# Fitting an antibody Fv to the Clp protease proteolytic subunit

The binder covers a patch of helices and loops, rich in charged and aromatic side chains, on the ATP-dependent Clp protease proteolytic subunit from Bacteroidota. All structures and outcomes here come from computation, not from experiment.

Target: MVTDNSAGSERAYDIYSLLLKERIIFLGESINETTAALVVAQLIYLNSVDTNQTINLYIQSPGGVVYSGMAIYDTMKMMKAPVATYAVGFTGSMATFLLSAGDKGMRYALPHATVHMHPTGGGSKGYTEDVRIATREQERLQTQIFYLMGKHTGHTWKEIEEFFLRDKYLNAQEAKEYGIVDEVMGDADDLVVLNNAELDIHLMTGNN

Starting Fv: VH: EVQLVESGGGLVQPGGSLRLSCAASGFDFSKNSFHWVRQAPGKGLEWVASINLIFNTQYYADSVKGRFTISADTSKNTAYLQMNSLRAEDTAVYYCARTHGARGLDYWGQGTLVTVSS VL: DIQMTQSPSSLSASVGDRVTITCRASQSIDDDLAWYQQKPGKAPKLLIYSNRRLLSGVPSRFSGSRSGTDFTLTISSLQPEDFATYYCQQYDNGIYTFGQGTKVEIK

Folding the sequences together gives this model.
Amino acid sequence: MVTDNSAGSERAYDIYSLLLKERIIFLGESINETTAALVVAQLIYLNSVDTNQTINLYIQSPGGVVYSGMAIYDTMKMMKAPVATYAVGFTGSMATFLLSAGDKGMRYALPHATVHMHPTGGGSKGYTEDVRIATREQERLQTQIFYLMGKHTGHTWKEIEEFFLRDKYLNAQEAKEYGIVDEVMGDADDLVVLNNAELDIHLMTGNN
Amino acid sequence: EVQLVESGGGLVQPGGSLRLSCAASGFDFSKNSFHWVRQAPGKGLEWVASINLIFNTQYYADSVKGRFTISADTSKNTAYLQMNSLRAEDTAVYYCARTHGARGLDYWGQGTLVTVSS
Amino acid sequence: DIQMTQSPSSLSASVGDRVTITCRASQSIDDDLAWYQQKPGKAPKLLIYSNRRLLSGVPSRFSGSRSGTDFTLTISSLQPEDFATYYCQQYDNGIYTFGQGTKVEIK
């Protein structure tokens, strides 16, 4: 809890409630029905308050439930207000999808963020037909995500599929190069960035 | 300062071959997609081919499939369009263009003229 | 194949006029549409991507809008440097198709 003493009175606020007053939504946990419901509610609220000012969605999340991620995504796309996205710390799987879904030109990575692409996992049990139905649904959702992310990043859905199969970890600059974000925030002179050629040489030869 | 410079255009007989080059500078060549777009005299723009260097994938317009090959040499920061079995209708100014992050073709070269006539 | 039908093929206008150019996609392309300006003897220049996003340095008198598969480029107050040919282009899922072009001429 933090306090605010504006207008001569002291109130105790949840820090996230104070951030919401500044049009900042922080998705700092796994994506599930509960966290998605909160983010959806916050998006609707901020849009109702001002349809012209940017909503700022900060994302530090490993991802989570696909249906819940799609709920956030659809809500983001319904907003009249622009939605900016910010990768903070670690962003993976469905959270990376949401990061890429920000308004184009307004998708950011903080300087030392890690952006991760991970193959979707899952399983099903039951009768043979139940397993078949569940597998088809999982395939439908995955293809839909690949298609949408392809549109966000400037790649075909087959290229995104290959990208997911590689299980890649990207630094902030790589996330920009792959088209997941538009800009890396912060002072570039303070960044420690290894290029792929330098890293590959060290990994391959075991010498410097 | 992003630059794209096309070369290799000229006069060629029908059925002949020609190789266009697009030298790029001012950005990381290997992390971009490159396109060839042509414009016949007095006509509109026609997309021809693209290469995505992140995934090393190539795409072609139906009008050129089997005849044209797009490629790149990252050591020279240069994209190429190999044009074989040329026809009169391939006569056009050929532009090289770049795209990154689903932003359309944001940088273009000045074009190189290919004329196919006997 | 996604076809882009652009209209009109040409128009005449005076400095200060509001100009609209339309482009219809043969199927849904979401917001994957760009607008280009081309002057005689020059390469095309990107103006707008993702339907409504102005490229940095493009004047605010240019805007893009969408209704379903119908896309509109609007120039709110035509300037002398805006007399050119304009093209729309779709880029949905890696397939690229241009409209036929619209020539904007001095009245």

Binder residues are marked VH or VL and numbered sequentially along each chain; unmarked residues belong to the target. Each mutant is made from the parent, the best design so far, and compared with it.

## Mutant 1

What is the expected affinity change for VL D92→K?

Prediction: A large decrease. In CDR-L3, VL D92 forms a salt bridge with K151 and a hydrogen bond with Y147. Lysine only rests against Y147, and placing a positive charge near K151 probably adds repulsion. The VL R52 salt bridge to D103 and the VL N93 hydrogen bond to the W157 backbone also disappear.

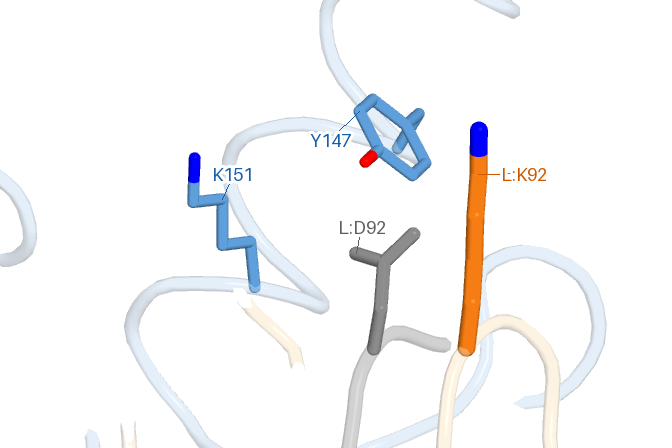
VL D92→K beside Y147 and K151, with the old side chain gray, the new one orange and target residues blue. Throughout, dashed lines are the polar contacts of just the one model drawn; the text follows the consensus of the predictions, so the two can differ.

## Mutant 2

Is binding better after VH F55→P + VL D92→W?

Prediction: No, it is far worse. In the parent, VH F55 of CDR-H2 lies against H155, E159 and F163. Proline removes that aromatic surface, and tryptophan removes the charge that pairs with K151. The mutant cannot be placed reliably on the target, so its contacts are unknown, and either mutation could be responsible.

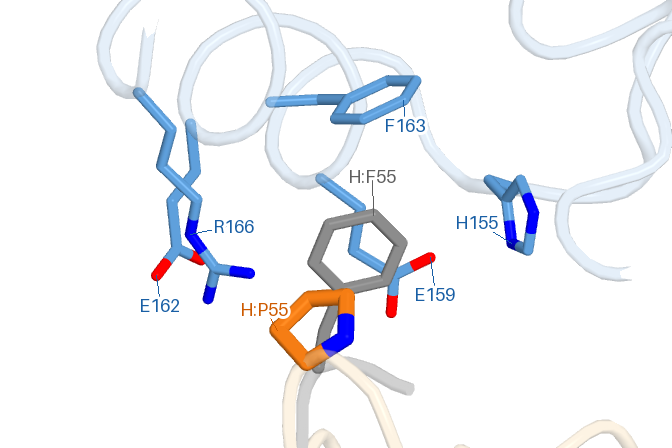
VH F55→P, overlaid on the parent's pose, near H155, E159 and F163.

## Mutant 3

Is VL R53→Y likely to harm binding?

Prediction: No, it is likely beneficial. The CDR-L2 arginine hydrogen-bonds to the K104 backbone. Tyrosine instead hydrogen-bonds to D103 and packs against both D103 and K104, while framework residue VL Y49 also settles against K104. A neutral ring plausibly suits the lysine's long side chain better than another positive charge does. This mutant becomes the parent.

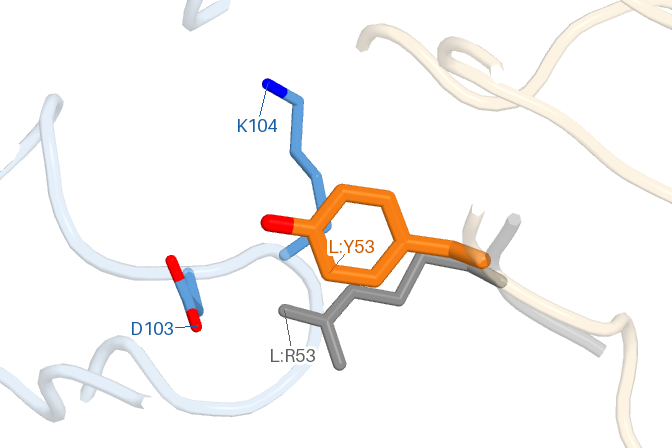
VL R53→Y beside D103 and K104.

## Mutant 4

Does VH A102→I + VL Y49→H make the Fv a weaker binder?

Prediction: Yes, a weaker one. In CDR-H3, VH A102 only grazes K104 and the stretch from K151 to G154, and the larger isoleucine finds no lasting contact. Histidine loses the packing of VL Y49 on K104, and VL Y53 loses its hydrogen bond to D103. Disturbing the tyrosines may explain the decline, though neither mutation is tested alone.

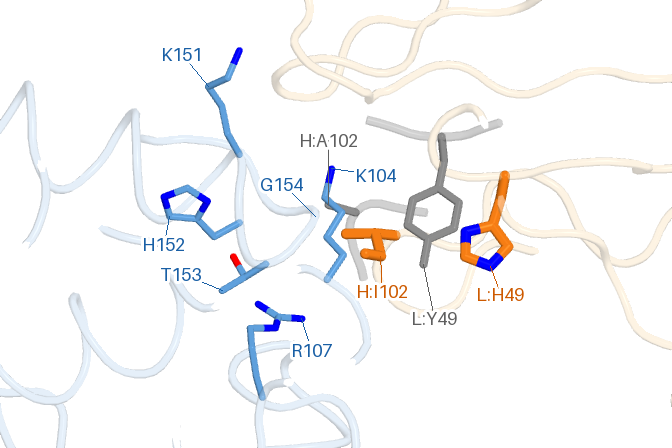
VH A102→I + VL Y49→H near K104, R107 and K151 to G154.

## Mutant 5

True or false: VL N93→Q changes binding very little.

Prediction: True. Like asparagine, glutamine at this CDR-L3 position touches Y147 and hydrogen-bonds to the W157 backbone. The longer amide gives up packing on T156 at no evident cost. The parent stays.

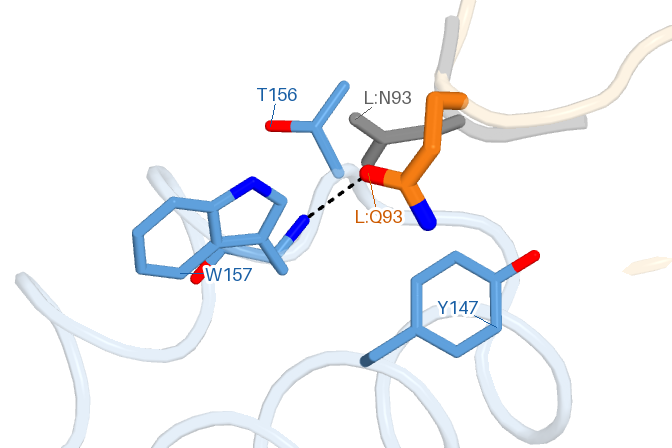
VL N93→Q beside Y147, T156 and W157.

## Mutant 6

How does VH N52→T + VH F55→K fare against the target?

Prediction: It fares far worse. In the parent's CDR-H2, VH N52 hydrogen-bonds to H155 and E159, while VH F55 covers both, along with F163 and Y178. Threonine has a shorter reach, and lysine has no ring. No dependable pose emerges, so nearby acidic residues are evidently not enough to rescue this pair. As in mutant 2, loss of the phenylalanine is a suspect but is not isolated.

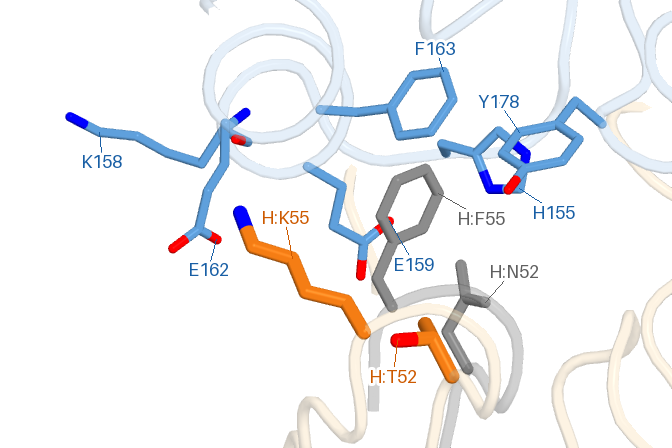
VH N52→T + VH F55→K, overlaid on the parent's pose, near H155, E159, F163 and Y178.

## Mutant 7

What affinity change is expected for VL N93→P?

Prediction: None to speak of. Proline gives up the contact with Y147 and the hydrogen bond to W157, lying instead along G154, H155 and T156. Either the new packing compensates or that hydrogen bond contributes little. The parent is kept.

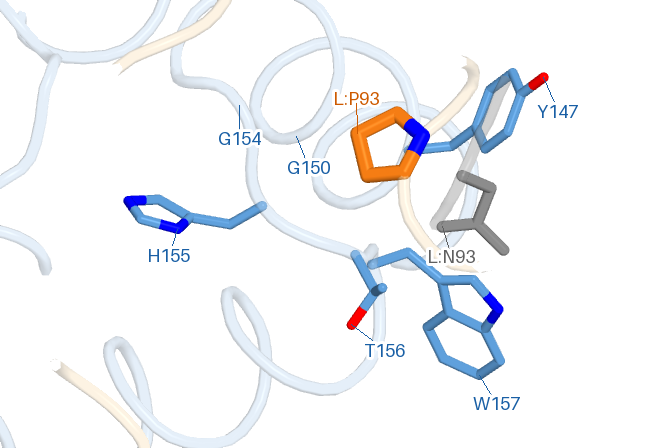
VL N93→P near Y147 and G154 to W157.

## Mutant 8

Does binding improve after VH A102→M + VL G94→L?

Prediction: No, it gets worse. Methionine turns the alanine's light touch into packing on K104, K151, H152 and G154. In CDR-L3, VL G94 merely brushes T156, whereas leucine presses on G154 and H155. However, VL Y49 leaves K104 and VL Y53 loses its hydrogen bond to D103. The added bulk may be displacing more useful contacts.

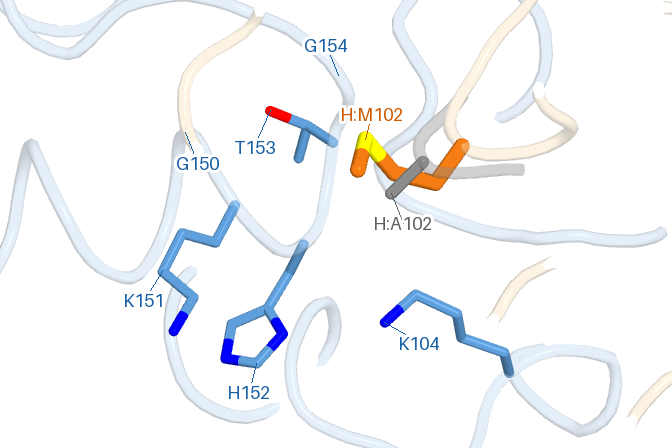
VH A102→M near K104, K151, H152 and G154.

## Mutant 9

Is VH A102→P + VL N93→E likely to be harmful to binding?

Prediction: No, it is likely to help. Proline sits against K104 and H152, which alanine only skims, and its compact ring may also stiffen CDR-H3. Glutamate keeps the asparagine's contacts with Y147, T156 and the W157 backbone, and adds packing on W157. The credit cannot be divided, and both mutations pass into the new parent.

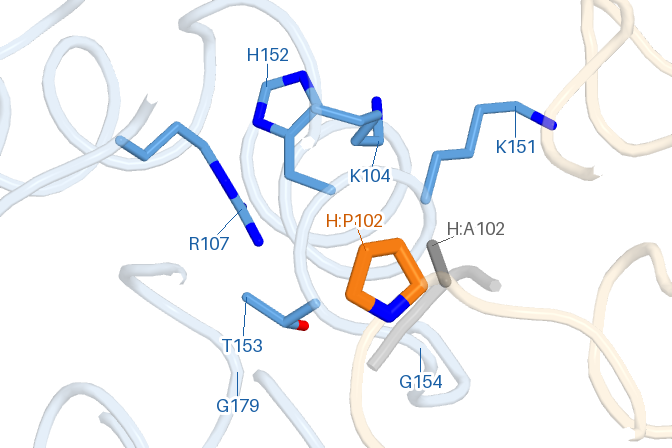
VH A102→P near K104, H152 and T153.

## Mutant 10

Would VH R103→Y + VL Y91→G weaken binding?

Prediction: No, it would strengthen it. In CDR-H3, VH R103 forms a salt bridge with D182 in the starting design but has no stable contact in the current parent. Tyrosine packs on D182 and hydrogen-bonds to it. VL Y91 of CDR-L3 also lacks a stable contact, and glycine there just reaches K151, while VL D30 stops packing on that lysine. The gain may come from engaging D182, from the space glycine frees, or from both. The pair is carried forward.

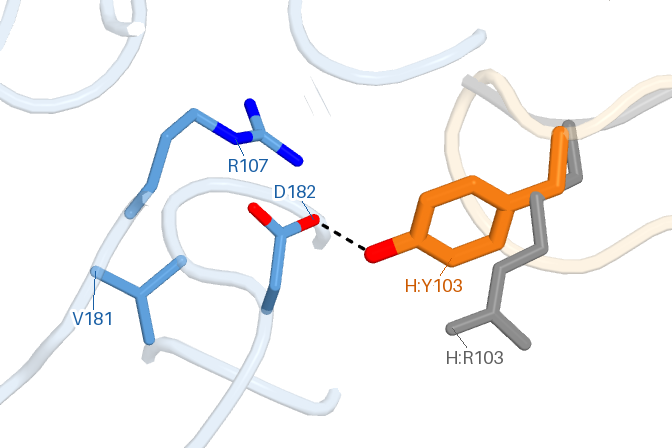
VH R103→Y near R107, V181 and D182.

## Mutant 11

True or false: VH Y59→R makes little difference to binding.

Prediction: True. The CDR-H2 tyrosine hydrogen-bonds to T156 and E159 and packs on T156. Arginine keeps only the bond to T156, forming no salt bridge with E159. VH N52 also stops packing on E159, while VH H100 gains a hydrogen bond to the E177 backbone, which may offset the losses. The parent is unchanged.

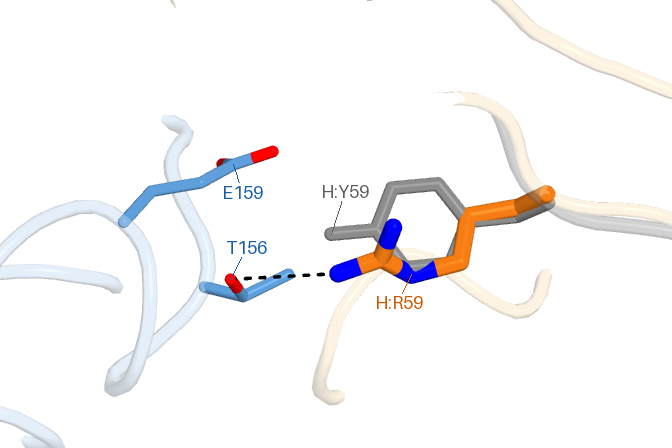
VH Y59→R beside T156 and E159.

## Mutant 12

How does VH G101→T + VH P102→L compare with the parent against the target?

Prediction: It fares worse. In CDR-H3, VH G101 skims T153, G154 and G179, while threonine packs on G179. Leucine keeps the proline's contacts with K104 and T153 but loses H152. VL Y53 also stops packing on D103, as does VL D92 on Y147. The loop may lie too close to the target for larger side chains, or may depend on the backbone shapes that glycine and proline favor.

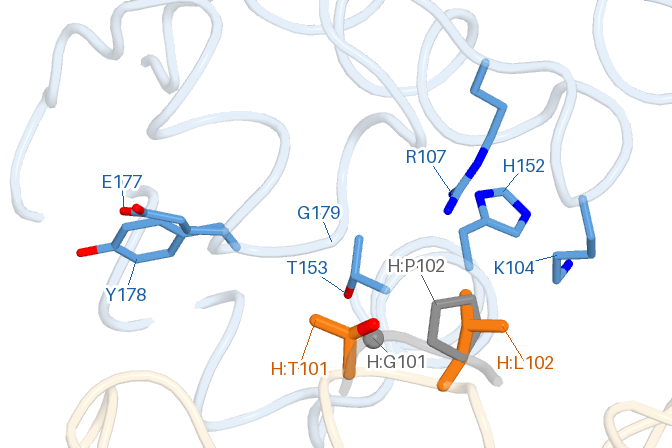
VH G101→T + VH P102→L near K104, H152, T153 and G179.

## Mutant 13

What is the expected effect of VL L33→V on affinity?

Prediction: Essentially none. Neither side chain at this CDR-L1 position stays in touch with the target, and both are hydrophobic. VH H100 gains a hydrogen bond to the E177 backbone without apparent benefit. The parent stands.

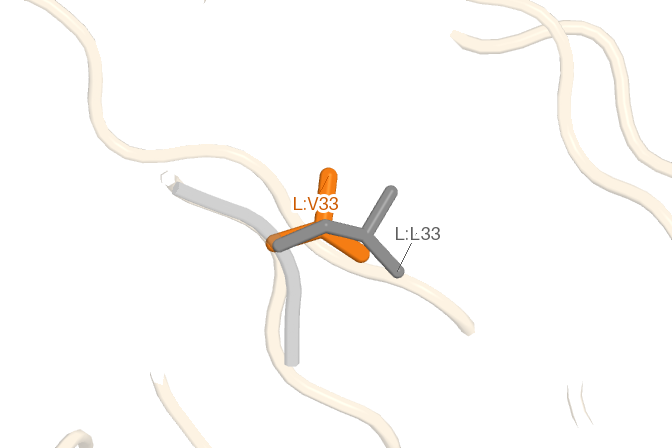
VL L33→V, with no target residue close enough to draw.

## Mutant 14

Is binding better after VL Y53→R + VL E93→D?

Prediction: No, it is worse. Aspartate keeps the glutamate's contacts with Y147, T156 and W157. Arginine returns to the K104 backbone, giving up the tyrosine's hydrogen bond and packing, and VL Y49 loses K104 too. Salt bridges form from VH K31 to E177 and from VL D32 to K104, and VH D28 no longer crowds the like charge of E177, but these do not compensate. Since it undoes mutant 3, the arginine is the likelier cause.

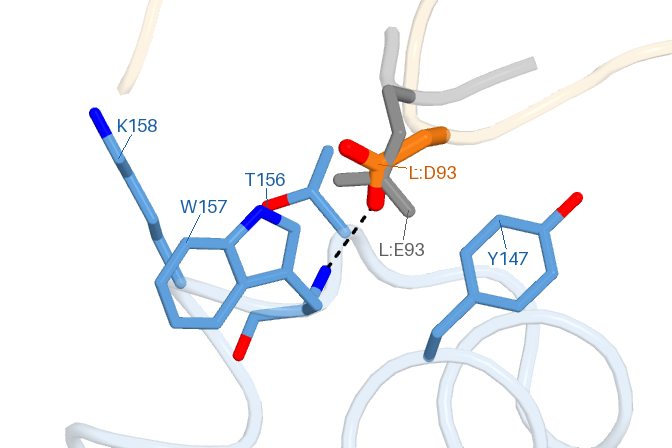
VL E93→D near Y147, T156 and W157.

## The best design

Mutant 10 is the best overall, carrying VH A102→P + VH R103→Y + VL R53→Y + VL Y91→G + VL N93→E. Its interface is modelled with confidence, and it is predicted to bind far better than the starting Fv.

Final Fv: VH: EVQLVESGGGLVQPGGSLRLSCAASGFDFSKNSFHWVRQAPGKGLEWVASINLIFNTQYYADSVKGRFTISADTSKNTAYLQMNSLRAEDTAVYYCARTHGPYGLDYWGQGTLVTVSS VL: DIQMTQSPSSLSASVGDRVTITCRASQSIDDDLAWYQQKPGKAPKLLIYSNRYLLSGVPSRFSGSRSGTDFTLTISSLQPEDFATYYCQQGDEGIYTFGQGTKVEIK

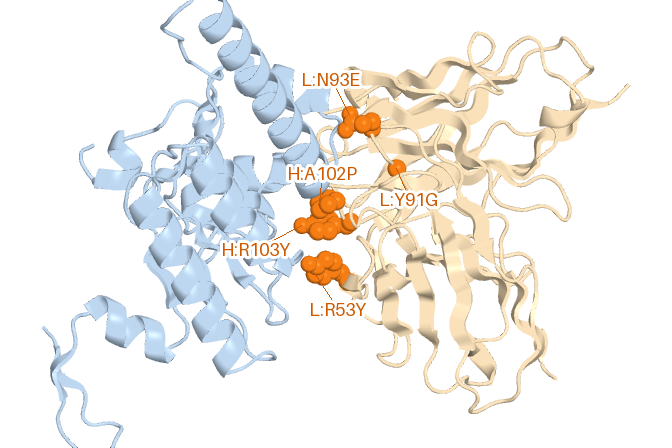
The final complex, with the target pale blue, the binder pale orange and side chains that differ from the start as orange spheres.

## What this target wants

The predictions favor an acidic residue at VL 92, pairing with K151 alongside VL D32 and hydrogen-bonding to Y147. At D103 and K104 they favor tyrosine at VL 53, supported by VL Y49 and the VL R52 salt bridge. They also favor keeping aromatic VH F55 over H155 and F163, with polar VH N52 bonding to H155 and E159, although these two are only ever changed in paired mutations.

In CDR-H3, the favored combination is glycine at VH 101, compact proline at VH 102 and tyrosine at VH 103 reaching D182, together with glycine at VL 91. VL 93 tolerates varied side chains, with glutamate in the best design, while VH 59 accepts arginine and VL 33 valine.

The predictions argue against lysine at VL 92, arginine at VL 53 and stripping the ring from VH 55. Isoleucine, methionine and leucine at VH 102 each appear in a design predicted to bind worse, always with a second mutation, so bulk there deserves caution.